The target is an NADPH-dependent F420 reductase from Actinomycetes, or possibly one domain of it. The site is a largely hydrophobic patch of helices and adjoining loops.

Target sequence: MTTAPAPITIGILGVGKLGTALGRLVLDAGYDLVLAGRPAAQDDPMLGLIVSSLLPEARLTDFATLAVAARVTILAVPRPALAEVDLGALRGIVVDATNAWEATDGAPPDAGVGGSDVGGGGFAALAAAHPHLSFVRALNHAAYTDLGADARPAGVPGRRALGVAGGAPAVDAIAGLVDAFGFDPVVLDAEQAHLLDVDGPVFGRRLERAEFEAAVGIPGGRAVDERTSGGGDIVRGVPSV

Starting design, a 66-residue minibinder with four helices: SRLERFKRRGARLAREGRFAELYALIKENAKYNPKIRRFFLALRDYRAANPGASFDKALYYTYVYS

A model of the two together, with the target as the first chain:
């Protein structure tokens, strides 16, 4: 069955735990994948064999080649590592899957007040600094071990929901990607991106669409019993798989 | 260079699923590179503690922890 159009090339910047898990989802969804480590990771002698073992269909390359090849780039590096990256060289859609962990970087999580970031530290600041790019906040709020384990085909009862915040048409494209990964997308406005952050109402929680919608305040959502939430383990804990 | 040959050979063996040869390559190059040595020791320890684990699982978890 080869009637599908040529796949869009997805780039992932960062080949740590999250990047590897997302890479598997990208490949399983049928997209071409290019990977690059952050510049500081280029000297890791193990990177190539890790990628060749776990993501054999992917093309491991450098940032400059990734920036030319990818039409959608997922940022899967630690938030502080973004200072090492020339984001201006990217094209198309940039998915911000990074998190600011107080315990890991010594800074507060996205420091926005009343929504997106205030003072230049997070998603809104990234988007504002690069007006030629379409930024979408997504894929940051599920533990990397959950991504492979929780993925389900569309229509399966109990399918986990993930949020996607940004402006159209980019947010709709990434919602399609989230669905292709095996999750029900919940589309949010760009101003609601902070709801997906480490201190937000959905971080690390296994919620179905209606529960997710209720948690972020979308009309018609179902309230979640706080005792049944499975979240809280997106910190750098040991994966089960 | 030795490091470049290690990277190319390692990636090829991994892609081809030749894991016994890949382990031997990592072990040999651990003698010459501190980052490879740190990874090798962690991989060896993981495999000893988890003898039923597939090599790709051992590799993944070692990468994650190191």
């Amino acid at each position: 069955m080869t009637t599908a159009p040529a796949p869009i090339t997805i780039g992932i910047l960062g080949v740590g735990k999250l990047g590897t898990a997302l890479g598997r989802l990208v490949l399983d969804a049928g997209y071409d994948l290019v990977l690059a480590g952050r510049p500081a990771a280029q000297d890791d002698p193990m990177l190539g064999l890790i990628v060749s073992s776990l993501l054999p269909e992917a093309r491991l390359t450098d940032f400059a080649t990734l920036a030319v090849a990818a039409r959608v780039t997922i940022l899967a590096v630690p938030r502080p590592a973004l200072a090492e990256v020339d984001l201006g060289a990217l094209r198309g859609i940039v998915v911000d899957a990074t998190n600011a962990w107080e315990a890991t970087d010594g800074a507060p999580p996205d420091a926005g007040v009343g929504g997106s970031d205030v003072g230049g530290g997070g998603f809104a600041a990234l988007a504002a600094a690069h007006p030629h790019l379409s930024f979408v906040r997504a894929l940051n709020h599920a533990a990397y071990t959950d991504l492979g384990a929780d993925a389900r085909p569309a229509g399966v009862p109990g399918r986990r929901a993930l949020g996607v915040a940004g402006g159209a048409p980019a947010v709709d494209a990434i919602a399609g990607l989230v669905d292709a990964f095996g999750f029900d997308p919940v589309v949010l406005d760009a101003e609601q991106a902070h709801l997906l952050d480490v201190d937000g109402p959905v971080f690390g929680r296994r919620l179905e669409r209606a529960e997710f919608e209720a948690a972020v305040g979308i009309p018609g959502g179902r309230a979640v019993d706080e005792r049944t939430s499975g979240g809280g383990d997106i910190v750098r804990g040991v994966p089960s798989v | 260079s030795r490091l470049e040959r290690f990277k190319r050979r390692g990636a090829r063996l991994a892609r081809e699923g030749r894991f016994a040869e890949l382990y031997a390559l990592i072990k040999e190059n651990a003698k010459y590179n501190p980052k490879i040595r740190r990874f090798f020791l962690a991989l060896r320890d993981y495999r000893a503690a988890n003898p039923g684990a597939s090599f790709d699982k051992a590799l993944y978890y070692t990468y994650v922890y190191s």

All structures and binding outcomes here are computed, not measured. At the start, binder F6, I26, I36 and F39 gather around target M46, with target P45 alongside, while binder A14 and L59 meet target L49. Each mutant is made from the best design so far, the working design, and compared with it.

F19I changes a helix 2 residue that only grazes target S53. In the computational screen, it is predicted to leave binding about the same. The isoleucine makes no steady contact, and although hydrogen bonds appear elsewhere, including binder D56 to target S53, they bring no clear benefit.

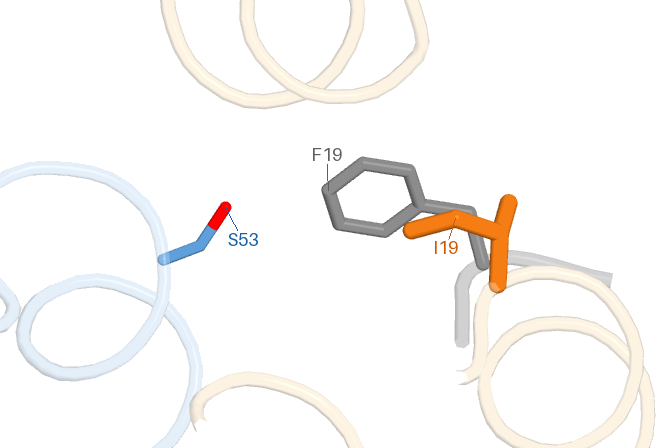
F19I beside target S53, with the old side chain gray, the new one orange and target residues blue. Throughout, dashed lines are the polar contacts of just the one model drawn; the description keeps to bonds found in a majority of the models.

L59F replaces a helix 4 leucine resting against target L49 and I50. This mutant is predicted to bind more loosely than the working design. No reliable pose emerges, so crowding by the ring is only a guess.

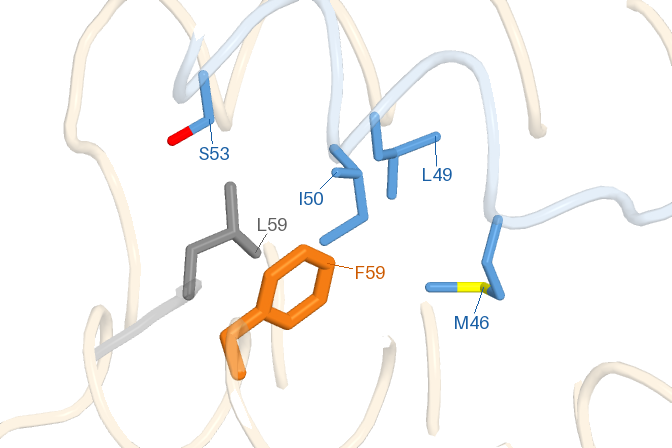
L59F with target M46, L49, I50 and S53.

Y60M swaps the neighboring tyrosine, which lies against target T20 and L54. It seems from the prediction to bind about as strongly as the working design. Methionine keeps the contact with target L54, suggesting that the ring is dispensable here.

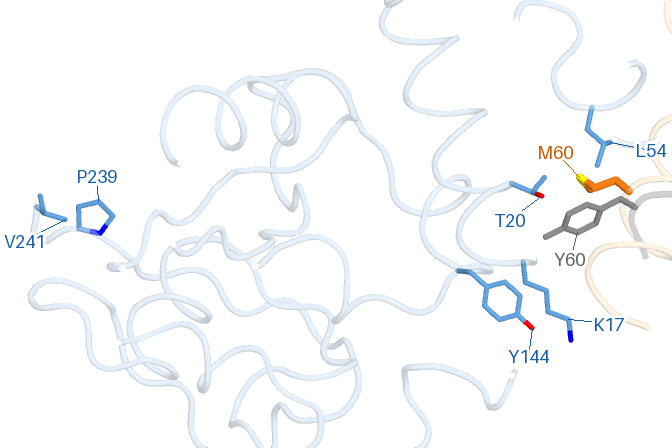
Y60M near target K17, T20, L54 and Y144.

A14E alters a helix 1 alanine facing target L49, S52 and S53. Binding-wise, the mutant is predicted to be impaired. Its placement is uncertain, but a long, charged side chain plausibly fits poorly where the two surfaces come so close.

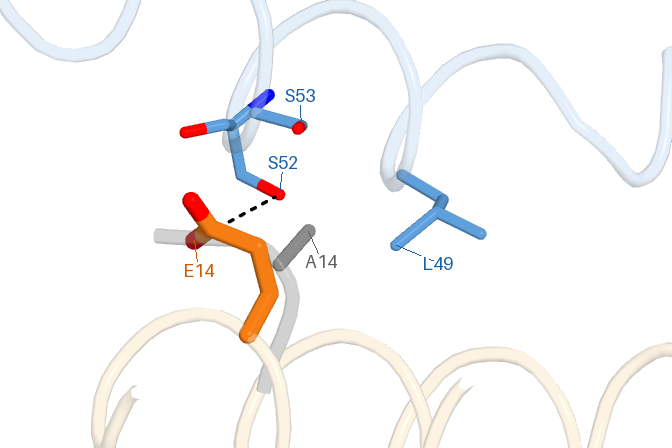
A14E with target L49, S52 and S53.

G10W puts tryptophan one turn earlier, where glycine just brushes target L49. The change is predicted to weaken binding greatly. There is no dependable pose, though the helix probably passes too near the target to admit an indole.

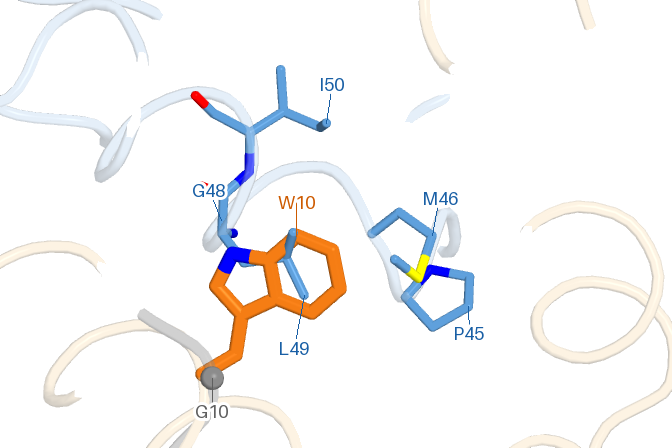
G10W laid onto the earlier design's pose, with target P45, M46, G48, L49 and I50.

A14G removes the methyl group that meets target L49, S52 and S53. Predicted binding is far tighter, and this becomes the working design. Glycine only skims target S52 and S53, so added contacts don't explain the gain. Taken with A14E, it suggests that even a small side chain gets in the way here.

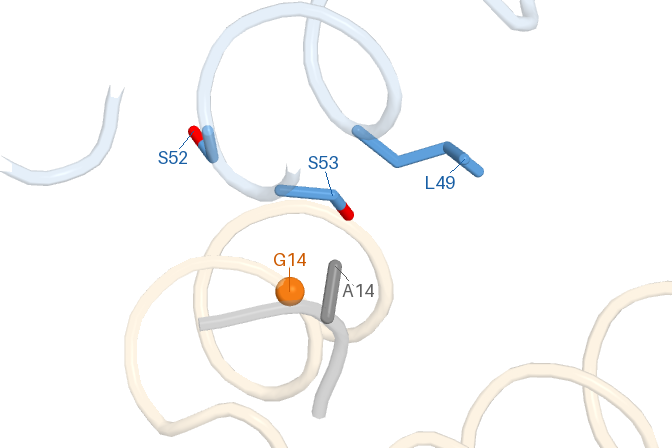
A14G with target L49, S52 and S53.

Y65E changes a tyrosine in the binder's tail that leans on target T145. The mutant appears about as strong a binder as the working design in the prediction. Glutamate scarcely reaches target K17, so neither residue seems to contribute much in this pose.

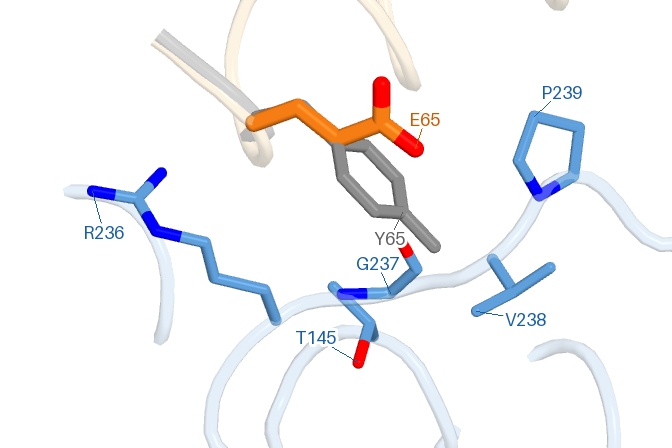
Y65E near target T145, R236, V238 and P239.

D56S replaces a helix 4 aspartate in glancing contact with target L54. Predicted binding is essentially unchanged. Serine lightly touches target S53 and L54, and binder F19 settles against target S53. The position is probably too peripheral for its charge to matter.

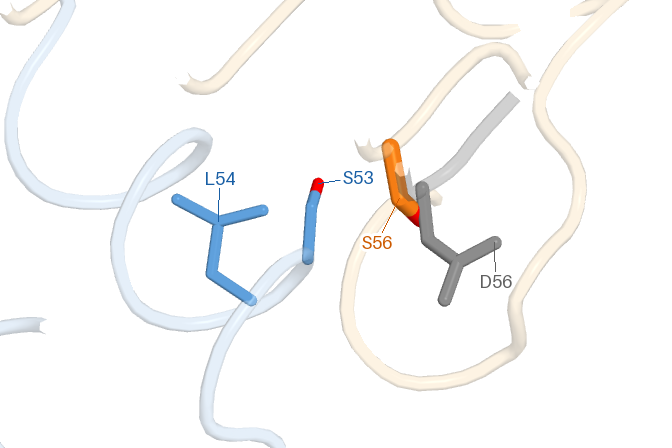
D56S with target S53 and L54.

I36L moves the branch point of a helix 3 side chain that sits on target P45 and M46. The screen predicts weaker binding. Leucine holds only target M46, which binder F6 and I26 now lose, and binder F39 comes off target I50. Isoleucine's shape apparently helps organize the whole cluster.

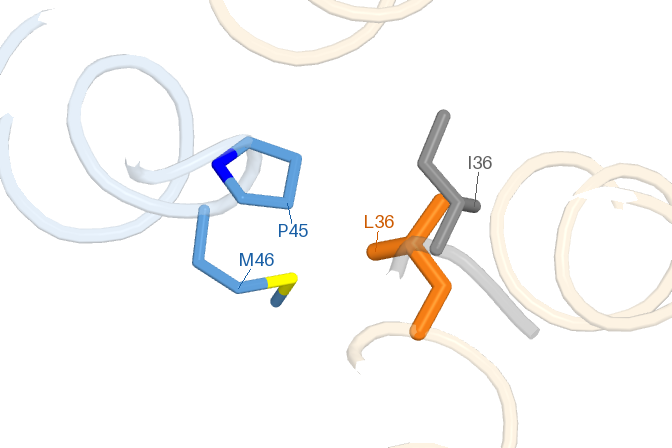
I36L with target P45 and M46.

L59F comes up again, now alongside G14, in a design where the leucine touches only target I50. The mutant is expected to bind far more loosely than the working design. The ring reaches target L49, I50, S53 and L54, but binder F39 loses target I50. The extra bulk may gain its contacts at a neighbor's expense.

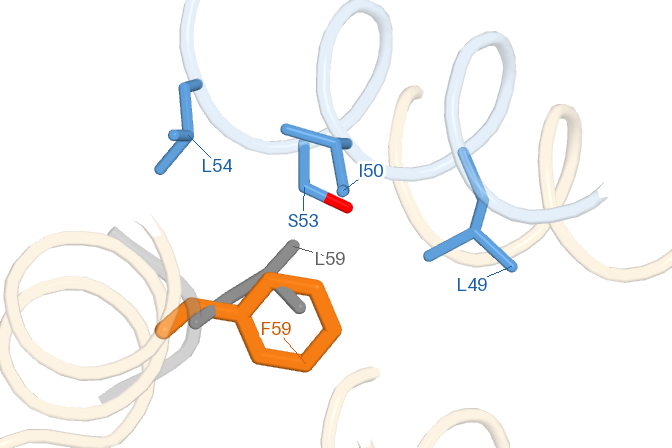
L59F with target L49, I50, S53 and L54.

G10F places phenylalanine at the glycine that brushes target L49. By prediction, it binds much less strongly than the working design. It cannot be placed reliably, but like G10W it points to a lack of room for a ring.

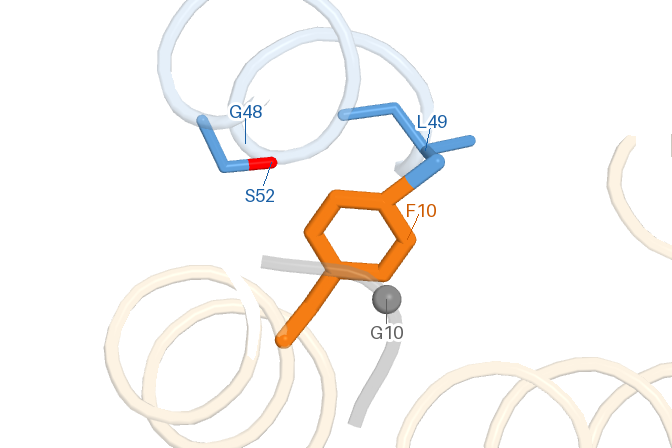
G10F with target G48, L49 and S52.

S66E changes the binder's last residue, whose backbone hydrogen-bonds to target K17. Binding is predicted to improve, and the change joins A14G in the working design. The pose shifts, with glutamate forming a salt bridge to target R38 and resting on target P78. Binder R15 gains target P56, binder F19 meets target S53, and binder Y60 hydrogen-bonds to the backbone of target K17, while binder L59 leaves target I50. The charge pair plausibly anchors the tail, though the wider rearrangement may also contribute.

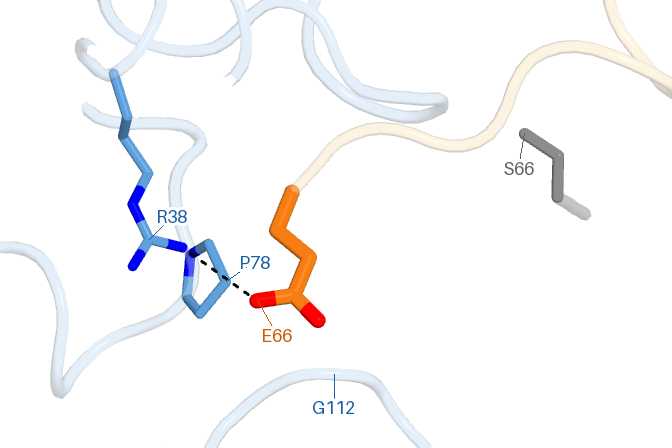
S66E with target R38, P78 and G112, the old binder laid onto the new pose.

I36M puts an unbranched chain where isoleucine covers target P45 and M46. It is predicted to weaken binding sharply. Methionine keeps only target M46, and binder K35 trades target P45 for a salt bridge with target D44, which loses its hydrogen bond to binder Y65. Both replacements at position 36 give up the proline, so branching near the backbone probably matters.

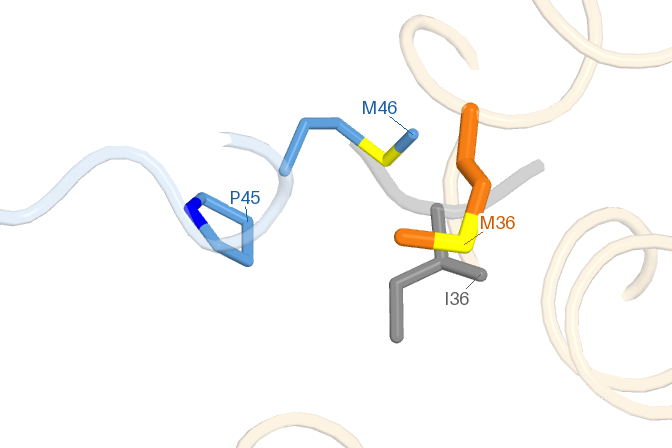
I36M with target P45 and M46.

F6K replaces the helix 1 ring that spans target P45, M46 and L49. Computed binding is far looser than for the working design. The pose shifts, and lysine makes only faint contact with target G48 and L49. A flexible, charged chain is presumably a poor cover for this nonpolar surface.

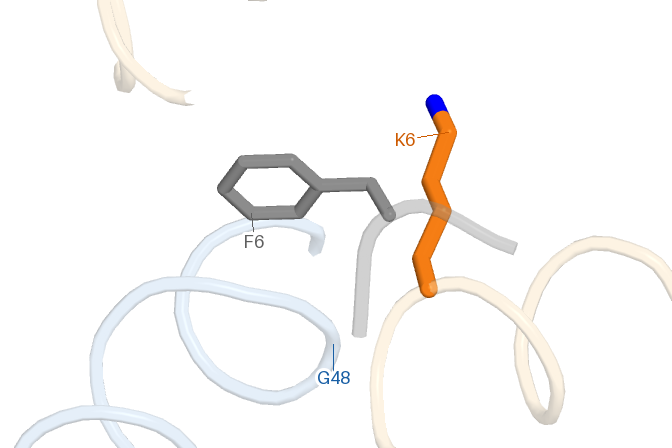
F6K near target G48, the old binder laid onto the new pose.

Y65D revisits the tail tyrosine, which now lies against target V15, A41, D44 and L47, hydrogen-bonding to D44 and the L47 backbone. The mutant seems, as modelled, to bind less strongly than the working design. Aspartate merely grazes target K17. It is probably too short to fill the tyrosine's place, and target D44 may repel it.

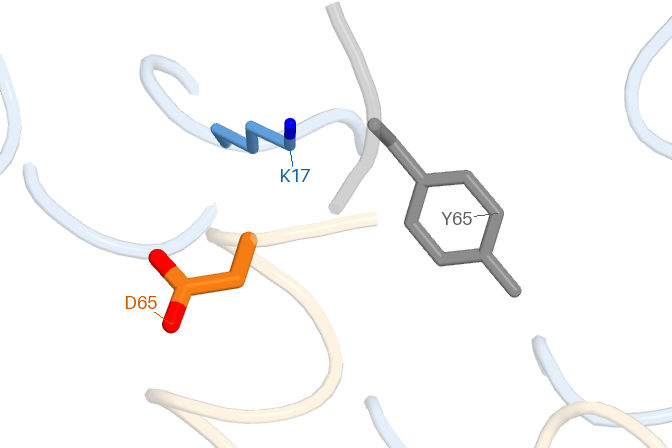
Y65D near target K17, the old binder laid onto the new pose.

Y65Q exchanges the same tyrosine, with the same contacts, for a neutral amide. Here the prediction is impaired binding. Glutamine hardly touches target T145, and binder A11, R15 and Y60 lose interactions too. Charge alone therefore seems an incomplete explanation for Y65D. The ring, dispensable when Y65E was tried, appears to matter in the pose adopted with E66.

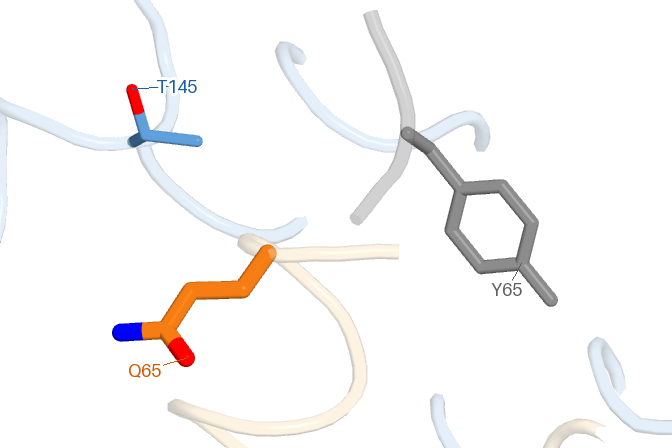
Y65Q near target T145, the old binder laid onto the new pose.

Y60W enlarges a residue that contacts target K17, L54 and Y144 and hydrogen-bonds to the K17 backbone. The screen predicts little change in binding. Tryptophan keeps those neighbors, adds target T145 and hydrogen-bonds to target T20, while binder Y65 swaps its hydrogen bonds for one to the backbone of target A41. As with Y60M, the position looks tolerant of large, mostly nonpolar residues. Tyrosine stays.

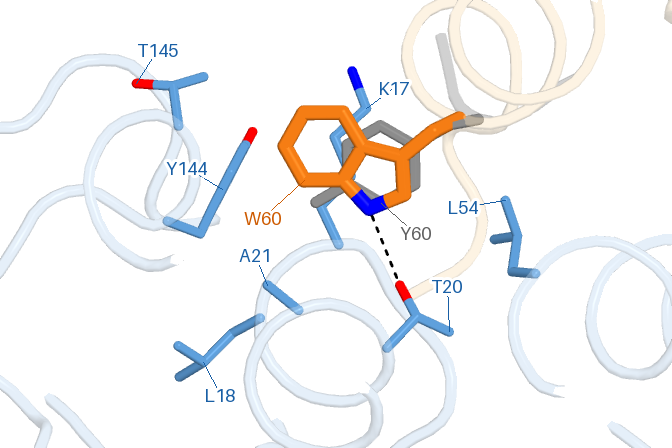
Y60W near target K17, T20, L54, Y144 and T145.

F39L shrinks the helix 3 residue bridging target M46 and I50. The mutant is predicted to be a looser binder than the working design. Leucine reaches only target M46, while binder I26 loses that methionine and binder I36 loses target P45. The ring's reach likely supports the surrounding packing.

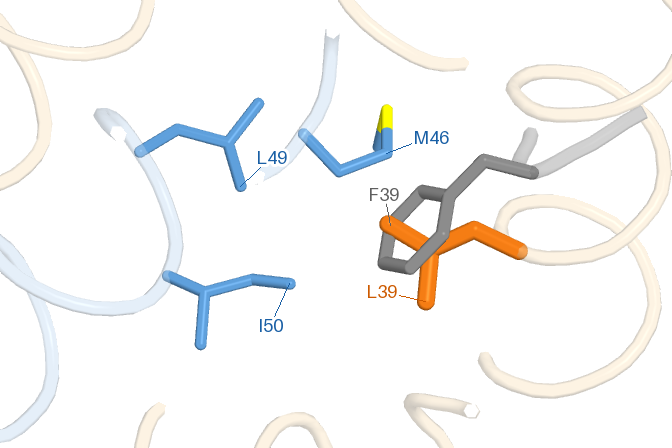
F39L with target M46, L49 and I50.

The best design overall is A14G/S66E, predicted to bind far more strongly than the start, with a confidently modelled interface.

Final sequence: SRLERFKRRGARLGREGRFAELYALIKENAKYNPKIRRFFLALRDYRAANPGASFDKALYYTYVYE

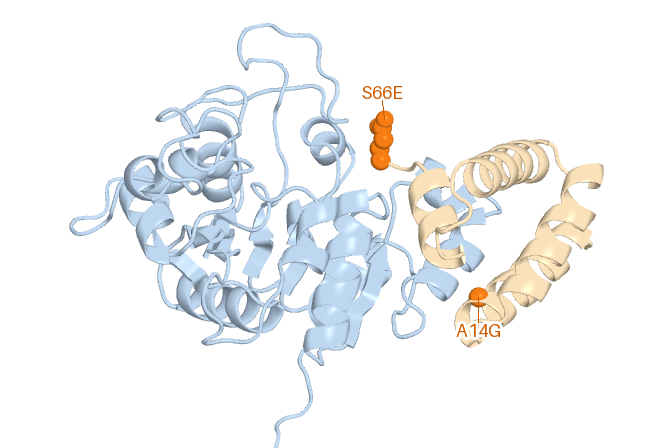
The final complex, with the target pale blue, the binder pale orange and side chains that differ from the start as orange spheres.

For this target, the predictions favor a closely fitted hydrophobic cluster over target P45, M46, L49 and I50. On the binder, that means phenylalanine at 6 and 39 and β-branched isoleucine at 36, supported by L22 and I26. They favor glycine at binder positions 10 and 14, where helix 1 runs close to the target. In the tail, they favor glutamate at 66 to pair with target R38 and, in that pose, tyrosine at 65 for packing and hydrogen bonds around target D44 and L47.

Binder positions 19, 56 and 60 tolerate the changes tried. The predictions argue against aromatic bulk at 10 or 59, glutamate at 14, lysine at 6, a smaller side chain at 39, and even conservative swaps at 36. Once E66 is present, they also disfavor trading the ring at 65 for a smaller polar residue.